The target is a PadR family transcriptional regulator from a Gemmatimonadota bacterium, and the sequence shown may be one domain of it. PadR proteins are typically DNA-binding regulators that control gene expression. The binder is a nanobody, a single antibody domain that usually meets its target through three loops, CDR1, CDR2 and CDR3. Both chains are numbered sequentially, so the nanobody numbers do not follow an antibody scheme.

Target sequence: MLRSNWFQVLLALADAPAHGSEVARRVKSQTEGSTTLWPATLYRTLDEMSDSGLIRELVGSQHPEGASEKRRYYRITPEGSKALRESADRMASWAASANQRLERRRT

Starting nanobody: QVQLQESGGGLVQPGGSLRLSCAASGSISSNVIIGWYRQAPGKQREPVAISYVDGSTEYAEPVKGRFTISRDNAQNKVYLQMNSLKPEDTAVYYCWLRDEERYETSWGQGTQVTVSS

Predicted structure:
């Protein structure tokens, strides 16, 4: 089971790589402000997720166009994409179940 | 390699003000996140205020409207103006810096702020 912060980081990186500050910005935007990944927690989380193989650092020539070549950028790995998909599929199944049960309560 | 030294802490009455400063020395890039964390006795260290590379700021909810972070990039200093202080603001305040080019994180040694009723 993915931790909430780890799910949000993988989601933030699903479409495009980002440096750490941009990851935090994406997480805040995609959670509509409910989750702020403060820098000390953010960089610890990125290190842990990199050590787990779910994300990885891009090296110089792999940086996105227009990126600061001096900052560290991260991308989702195949393992990270799989973990994100499995978690998302589980959430979709739970949402379907909840909706079905709530519909049956309407008499 | 980056050294952070806080100053400006002390004893203050509720409703009072203090200004903390943090001086950074050593090799520092132009892509630096810098800010303040605090730790009260028996609690985990928590964020207070952060100044990002693009100049944007973020404040923890308990201090919004009372605390203001500012920075002087020419002198490698950051400040925390603390107004309308409350007893729950009592903590050791730590300067924190992340250099996003050098991939280094640094903590200061902390400065005590005590708000006594």
């Amino acid at each position: 089971m993915l931790r909430s912060n780890w799910f949000q980081v993988l989601l933030a990186l699903a479409d495009a790589p980002a440096h750490g500050s941009e990851v935090a910005r994406r997480v805040k935007s995609q959670t509509e402000g409910s989750t702020t990944l403060w820098p000390a927690t953010l960089y610890r989380t990125l290190d842990e997720m990199s050590d787990s193989g779910l994300i990885r650092e891009l090296v110089g020539s792999q940086h996105p166009e227009g990126a600061s070549e001096k900052r560290r950028y991260y991308r989702i790995t195949p393992e990270g994409s799989k973990a994100l998909r499995e978690s998302a599929d589980r959430m979709a199944s739970w949402a379907a179940s909840a909706n079905q049960r709530l519909e049956r309560r309407r008499t | 390699q980056v050294q952070l030294q806080e100053s400006g802490g002390g004893l203050v009455q509720p409703g009072g003000s203090l200004r903390l400063s943090c001086a950074a020395s050593g090799s520092i890039s132009s892509n630096v996140i810098i800010g303040w964390y605090r730790q009260a006795p028996g609690k985990q260290r928590e964020p207070v205020a952060i100044s990002y590379v693009d100049g944007s700021t973020e404040y923890a909810e308990p201090v919004k409207g009372r605390f203001t972070i500012s920075r002087d990039n020419a002198q490698n200093k950051v400040y925390l103006q603390m107004n309308s202080l409350k007893p729950e603001d009592t903590a050791v305040y730590y300067c924190w810096l992340r250099d996003e080019e050098r991939y280094e994180t640094s903590w200061g040694q902390g400065t005590q702020v005590t708000v006594s009723s």

Every structure and every shift in binding described here is computed, by a model that judges predicted interfaces; nothing has been measured.

In the starting pose, CDR2 and the nearby framework gather around the target's Trp38 and Pro39. Binder Ile50 touches both, Tyr52 rests on Pro39, and Pro47 and Ala60 lie against Trp38. Glu58 also meets Trp38 and pairs its charge with target Lys28, while Asp54 does the same with Arg25. From CDR1, Ile33 reaches Pro39 and Tyr43, and Asn31 touches Arg71. CDR3 covers the target helix that carries Ala40 and Tyr43, and it also reaches the loop of Lys70, Arg71 and Arg72. Each step below makes one change to the working design, which is the best version so far.

Problem: Arg98, in CDR3, lies against target Tyr43, with the like charge of target Arg72 close by. The change is p.Arg98Ile. Does a greasy, uncharged side chain serve better here?

Solution: The change is inferior by the score, so Arg98 stays. Ile98 still touches Tyr43, and the like charge is gone, yet the result is worse. The contacts at this position do not explain why. Binder Asn31 and Glu100 both lose their contact with Arg71, which may be part of the cost.

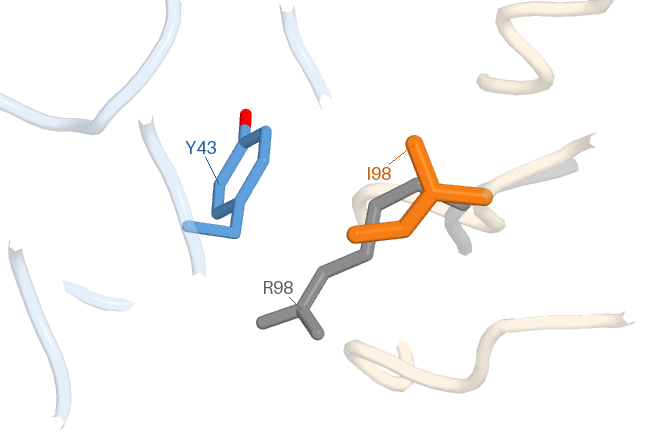
Close-up of p.Arg98Ile beside target Tyr43, with the old side chain in gray, the new one in orange and the target in blue. Throughout, dashed lines are the polar contacts of just the one model drawn; only those that persist from model to model count as bonds in the text.

Problem: Glu58, at the end of CDR2, forms a salt bridge with target Lys28 and touches Thr36 and Trp38. The change is p.Glu58Gln, which keeps the approximate size but removes the charge. How much does the salt bridge matter?

Solution: Very little, it seems: the change is predicted to be tolerated, ranking about level with the working design, which is kept. Gln58 holds on to Trp38 but loses both Lys28 and Thr36. The salt bridge probably adds little here, perhaps because a charged pair at a surface is already well served by water.

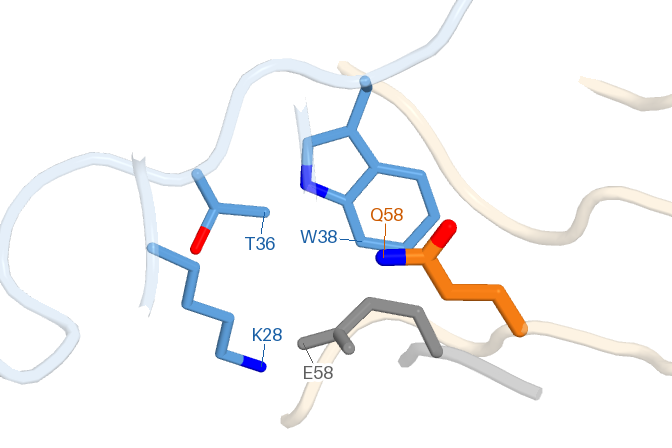
Close-up of p.Glu58Gln near target Lys28, Thr36 and Trp38.

Problem: Tyr103, in CDR3, hydrogen-bonds to the backbone of target Lys70 and rests on Arg72. The change is p.Tyr103Trp, a larger aromatic. Is more surface an advantage?

Solution: Predicted affinity is lower, and Tyr103 remains. Trp103 touches Tyr43, Arg72 and Tyr74, a wider set of neighbors than before, but the hydrogen bond to Lys70 is gone. Its loss may outweigh the added contact.

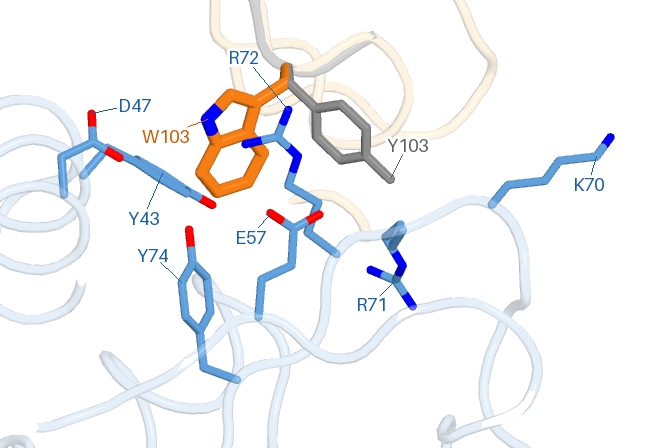
Close-up of p.Tyr103Trp among target residues Tyr43, Asp47, Glu57, Lys70, Arg71, Arg72 and Tyr74.

Problem: Tyr52, in CDR2, lies against target Pro39. The change is p.Tyr52Asn, which puts a short polar side chain in place of an aromatic one. Can the site do without the ring?

Solution: The variant ranks worse, and the working design is unchanged. Asn52 has no steady contact with the target, and the neighboring Ala60 loses its touch on Trp38. Asparagine is probably too small and too polar to replace the ring against Pro39.

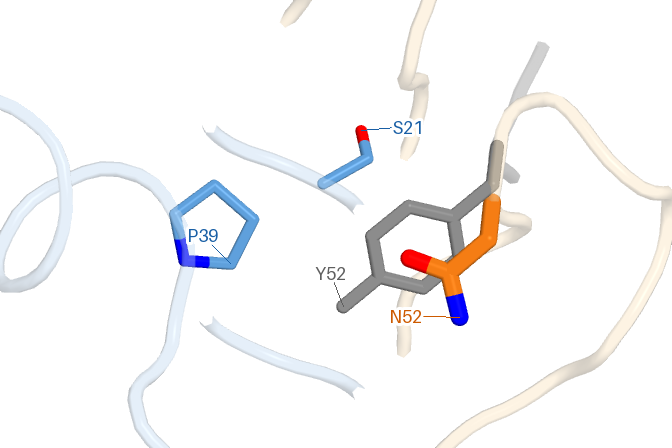
Close-up of p.Tyr52Asn near target Ser21 and Pro39.

Problem: Tyr52 still lies against Pro39. The change is now p.Tyr52Phe, which keeps the ring and removes only the hydroxyl. Is the ring enough?

Solution: Not according to the model, which ranks the change worse; Tyr52 stays. Phe52 keeps its contact with Pro39, so that contact cannot account for the drop. Elsewhere, Asn31 and Glu100 lose Arg71, and Ala60 loses Trp38. The hydroxyl seems to help, but the listed contacts do not show how.

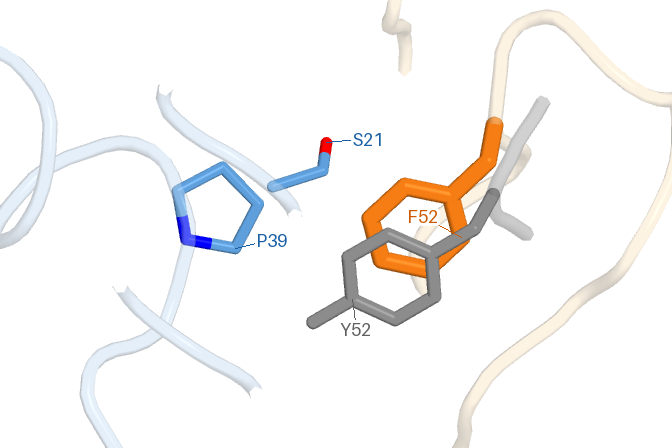
Close-up of p.Tyr52Phe near target Ser21 and Pro39.

Problem: Return to Arg98, which touches Tyr43 and sits near the like-charged Arg72. The change is p.Arg98Glu, a full reversal of charge. Would an acid suit this spot?

Solution: The change is predicted to be severely damaging, and Arg98 is kept. The model no longer gives a trustworthy placement for the binder, so the new contacts cannot be read. Reversing the charge is the likely cause, even though the nearby Arg72 might have been expected to welcome an acid.

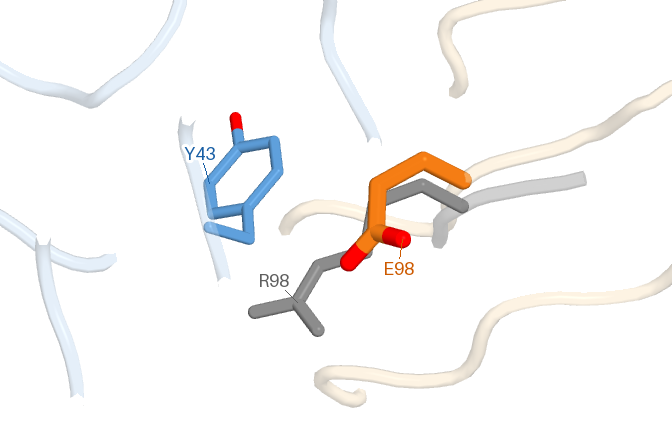
Close-up of p.Arg98Glu beside target Tyr43.

Problem: Glu100, in CDR3, is richly connected. It hydrogen-bonds to target Ser21 and Tyr43, touches Tyr43 and Arg71, and forms a salt bridge with Arg71. The change is p.Glu100Leu, which gives up all of the polar links. What does that cost or gain?

Solution: The change is superior by the score, and Leu100 joins the working design. Leu100 still rests on Tyr43 and Arg71. Around it, Arg98 gains a salt bridge with target Asp47, Trp96 now reaches Tyr43, and Trp107 touches Ala40, while Glu58 loses its salt bridge with Lys28. A greasy side chain probably suits the face of Tyr43 better than a charged one that must shed water to get there.

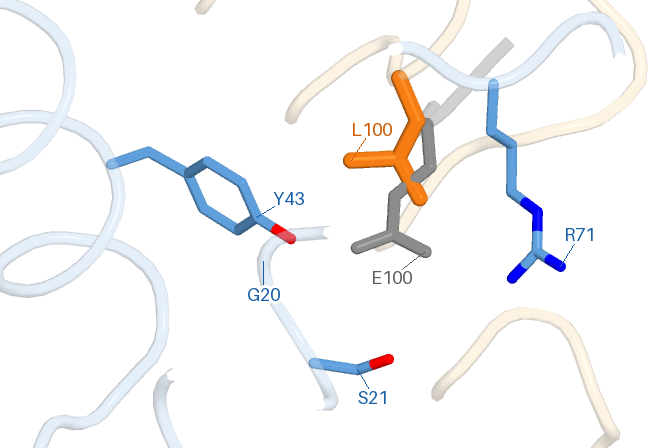
Close-up of p.Glu100Leu near target Gly20, Ser21, Tyr43 and Arg71.

Problem: In the working design, Glu58 touches only Trp38. The change is p.Glu58Lys, which swaps a negative charge for a positive one. Is this position indifferent to charge?

Solution: It is not. The variant ranks far worse, and Glu58 stays. No reliable pose emerges, so there are no new contacts to interpret. A plausible reason is repulsion, since target Lys28 lies nearby and is also positive.

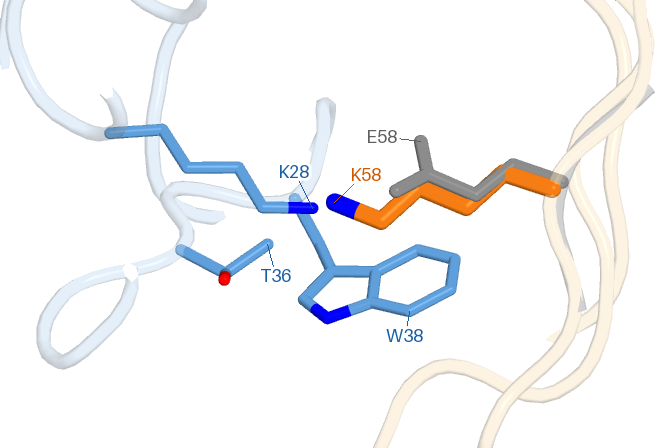
Close-up of p.Glu58Lys laid onto the earlier design's pose, with target Lys28, Thr36 and Trp38.

Problem: Tyr59, just after Glu58 in CDR2, only grazes target Trp38. The change is p.Tyr59Gly, which removes the whole side chain. Is anything lost?

Solution: Almost nothing, by this account: the two versions rank about the same, and Tyr59 is retained. Gly59 grazes Trp38 just as lightly, although Trp96 loses its contact with Tyr43. A side chain that makes so little contact probably has little to contribute.

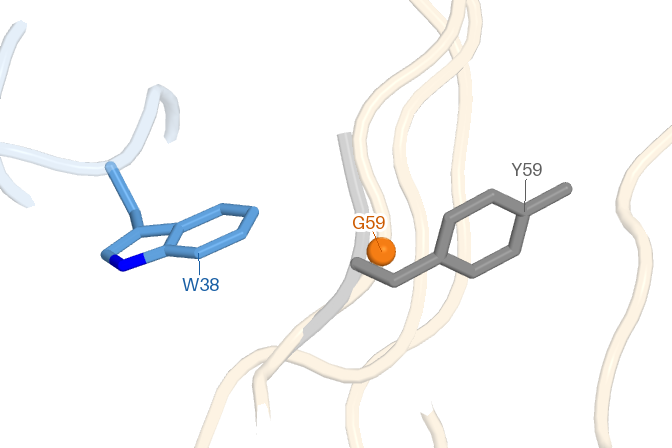
Close-up of p.Tyr59Gly near target Trp38.

Problem: Ile50, in CDR2, sits against target Trp38 and Pro39. The change is p.Ile50Arg, bringing a long, charged side chain to a greasy spot. Can it be accommodated?

Solution: The change is predicted to be strongly damaging, and Ile50 remains. The model cannot place this variant with confidence. Arginine is bulky and holds water tightly, which likely makes it a poor partner for Trp38 and Pro39.

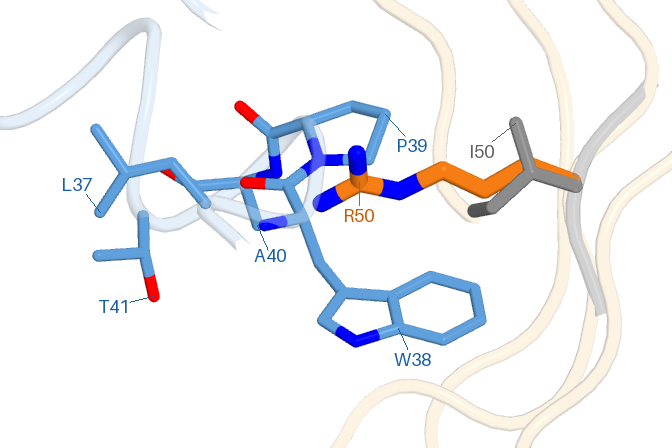
Close-up of p.Ile50Arg laid onto the earlier design's pose, with target Leu37, Trp38, Pro39, Ala40 and Thr41.

Problem: Glu101, in CDR3, touches target Lys70. The change is p.Glu101Arg, which turns an acid into a base beside a basic loop. How does the interface respond?

Solution: It hardly responds: the change is predicted to be tolerated at about equal rank, and Glu101 is kept. Arg101 leaves Lys70 and only brushes Arg72. The side chain may be exposed enough to turn away from the like charges.

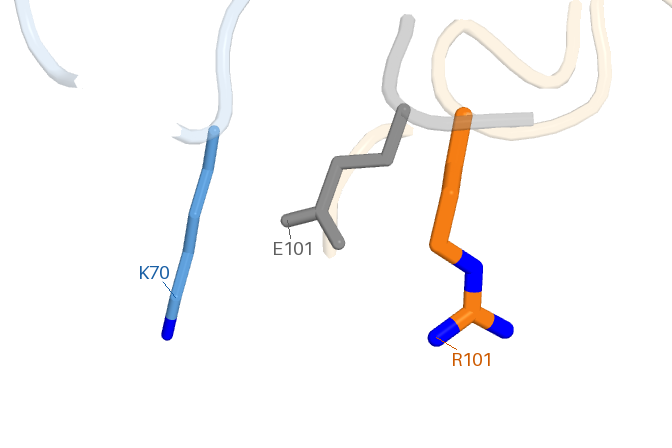
Close-up of p.Glu101Arg near target Lys70.

Problem: In the working design, Arg98 touches Tyr43 and forms a salt bridge with Asp47. The change is p.Arg98Asn, shorter and uncharged. Will a polar side chain do?

Solution: Predicted affinity is far lower, so Arg98 stays. Asn98 only skims Tyr43, and the salt bridge is gone. Trp96 also loses Tyr43, and Leu100 loses Arg71. Asn31 gains contact and a hydrogen bond at Lys70, but this does not make up the difference. Asparagine has neither the reach nor the charge to replace arginine beside Asp47.

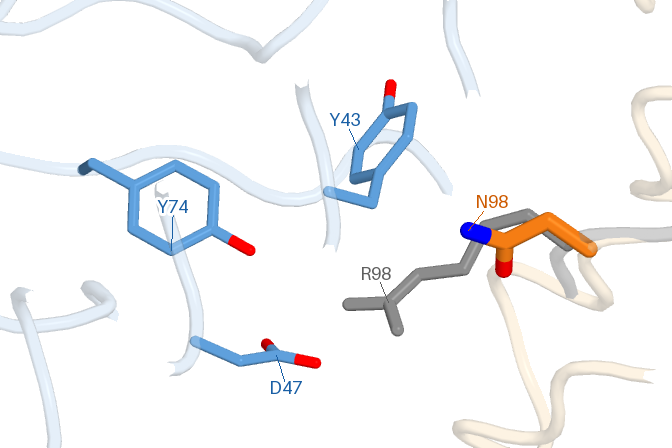
Close-up of p.Arg98Asn near target Tyr43, Asp47 and Tyr74.

Problem: Trp96, in CDR3, covers target Pro39, Ala40 and Tyr43. The change is p.Trp96Pro. Can a small, rigid residue take the place of the large ring system?

Solution: The variant ranks far worse, and Trp96 is kept. The predicted complex loses its definition, so the contacts of Pro96 are unknown. The loss of a broad aromatic surface is a likely reason, and proline's stiffness may also disturb the loop.

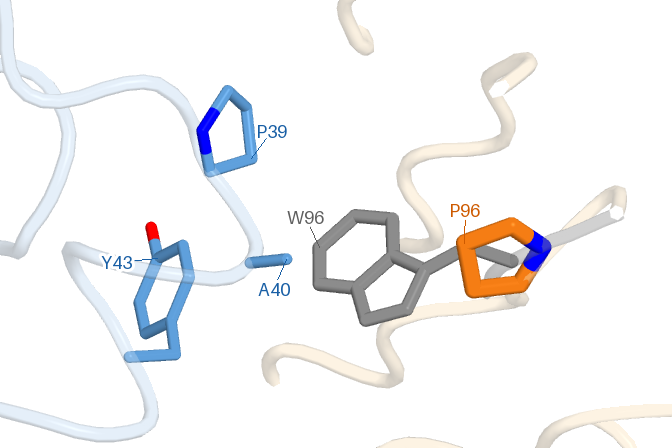
Close-up of p.Trp96Pro laid onto the earlier design's pose, with target Pro39, Ala40 and Tyr43.

Problem: In the working design, Tyr103 rests on target Glu57, Arg72 and Tyr74. The change is p.Tyr103Arg, trading an aromatic ring for a long, positive side chain. Which suits this corner better?

Solution: Arginine does, in the model's view: the change is predicted to be advantageous, and Arg103 is carried forward with Leu100. Arg103 forms salt bridges with Asp47, Asp51 and Glu57, and hydrogen-bonds to the backbone of Asp47. Leu100 loses its contact with Arg71, though its own backbone now hydrogen-bonds to Arg72, and Trp96 loses Tyr43. The probable reason is charge, since three acidic residues surround the new side chain.

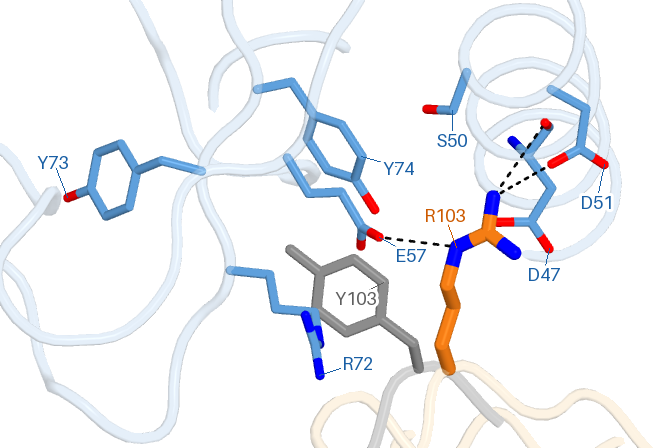
Close-up of p.Tyr103Arg among target residues Asp47, Ser50, Asp51, Glu57, Arg72, Tyr73 and Tyr74.

Problem: Arg98 touches Tyr43 and pairs with Asp47, which Arg103 now contacts too. The change is p.Arg98Tyr, an aromatic that can still hydrogen-bond. Is that a fair exchange?

Solution: The change is inferior by the score, and Arg98 remains. Tyr98 keeps Tyr43 and hydrogen-bonds to Asp47, but the salt bridge is lost, and Arg103 touches Asp47 less closely. A neutral hydrogen bond probably does not make up for the missing positive charge.

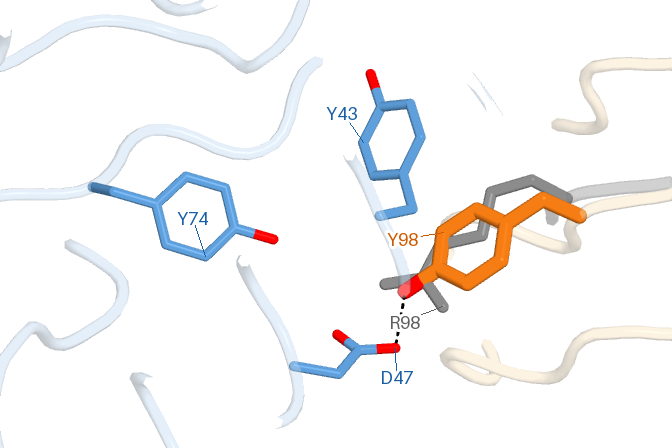
Close-up of p.Arg98Tyr near target Tyr43, Asp47 and Tyr74.

Problem: Glu58 touches only Trp38. The change is p.Glu58Asp, which keeps the charge on a shorter side chain. Does the length matter?

Solution: Apparently not, as the variant ranks on a par with the working design, which stands. Asp58 still meets Trp38. A few new contacts appear elsewhere, from Asn31 to Ser68, Val53 to Ala67 and Leu100 to Glu69, without a clear benefit. The preserved contact with Trp38 may be all the position needs.

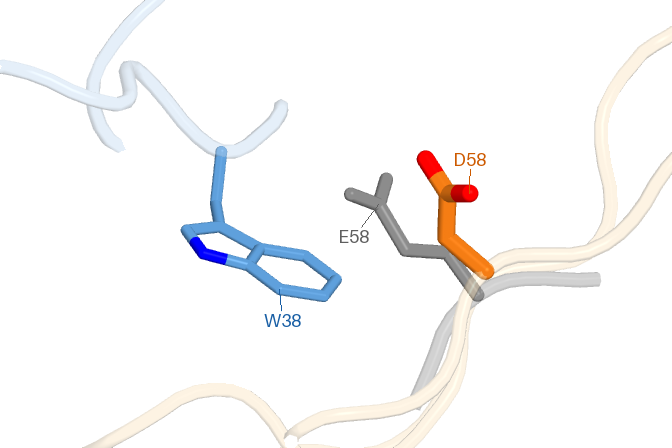
Close-up of p.Glu58Asp near target Trp38.

Problem: At the same position, still touching Trp38, the change is p.Glu58Leu. Does a greasy side chain gain anything against the aromatic ring?

Solution: No gain and no loss stand out; the change is predicted to be tolerated, and Glu58 stays. Leu58 touches Trp38 as Glu58 did. The negative charge therefore seems dispensable here.

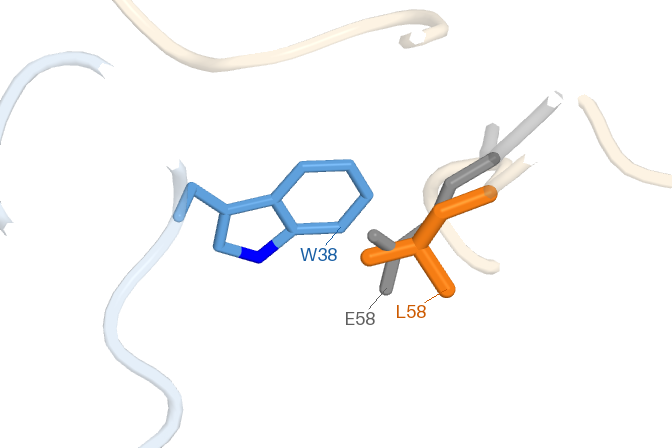
Close-up of p.Glu58Leu near target Trp38.

Problem: Ile33, in CDR1, touches target Pro39 and Tyr43. The change is p.Ile33Thr, a smaller and more polar side chain. Does the interface suffer?

Solution: Not noticeably: the two rank about equally, and Ile33 is kept. Thr33 holds Pro39 but lets go of Tyr43. Trp96 picks up Tyr43, and Asn31 and Leu100 touch Arg71, while Leu100 loses its backbone hydrogen bond to Arg72. These neighboring contacts may offset the smaller side chain.

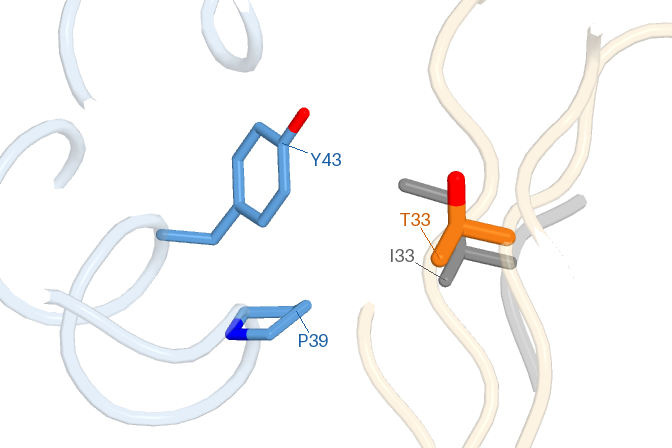
Close-up of p.Ile33Thr near target Pro39 and Tyr43.

Problem: Tyr59 grazes Trp38 and does little else. The change is p.Tyr59Asn, smaller and polar. Does the position care?

Solution: It shows no sign of caring. The variant ranks about the same, and Tyr59 stays. Asn59 grazes Trp38 in the same way, so the side chain probably has little influence on the interface.

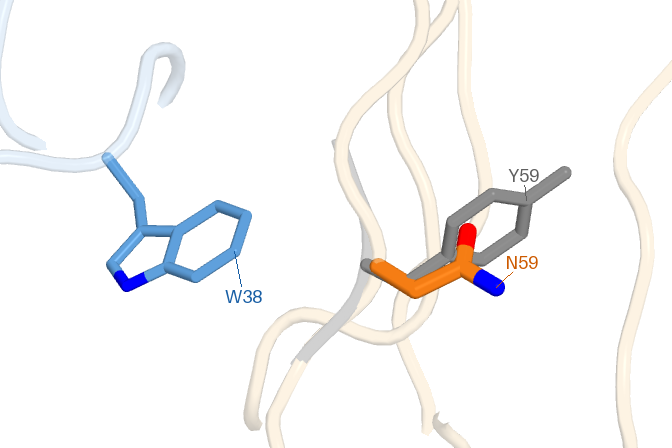
Close-up of p.Tyr59Asn near target Trp38.

The best design overall is therefore the starting nanobody with p.Glu100Leu/p.Tyr103Arg. It ranks far better than the start, and its predicted interface is confident. Each change ranked better when it was added, but p.Tyr103Arg was tried only with Leu100 already present, so its value beside Glu100 is unknown.

Final nanobody: QVQLQESGGGLVQPGGSLRLSCAASGSISSNVIIGWYRQAPGKQREPVAISYVDGSTEYAEPVKGRFTISRDNAQNKVYLQMNSLKPEDTAVYYCWLRDLERRETSWGQGTQVTVSS

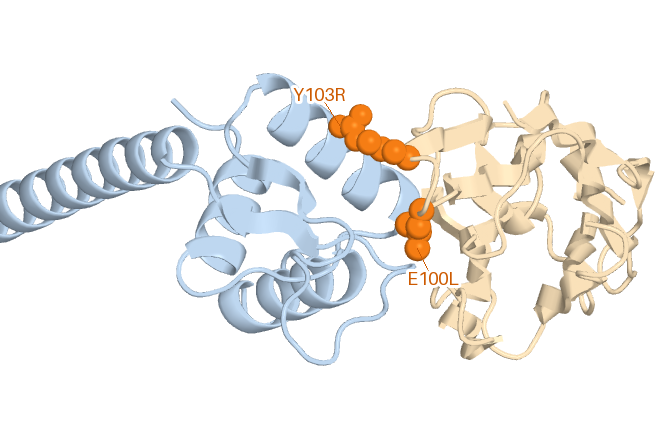
The whole final complex, with the target in pale blue, the binder in pale orange and the changed side chains, Leu100 and Arg103, as orange spheres.

What does this target want from a binder? The predictions favor a greasy and aromatic core beside a positively charged edge. At the core, Ile50 and Trp96 cover Trp38, Pro39 and Ala40; an arginine at 50 and a proline at 96 are both predicted to be highly damaging. Position 52 favors tyrosine, since neither asparagine nor phenylalanine matches it, though the role of the hydroxyl is unexplained. Position 100 favors leucine over glutamate against Tyr43, even at the price of a salt bridge.

At the edge, the target's Asp47, Asp51 and Glu57 call for positive charge. Arginine at 98 outranks isoleucine, glutamate, asparagine and tyrosine, and arginine at 103 outranks tyrosine. Tryptophan at 103 was also worse than tyrosine, though it was tried before Leu100 was in place.

Other positions are forgiving. Position 58 accepts glutamate, glutamine, aspartate or leucine, but not lysine, so a positive charge is the thing to avoid there. Positions 33, 59 and 101 tolerate the few changes tried. The broader lesson is that counting polar links can mislead: the salt bridges of Glu58 and Glu100 could be given up, while those of Arg98 and Arg103 accompany the best predicted binding. Whether the nanobody truly binds remains a question for experiment.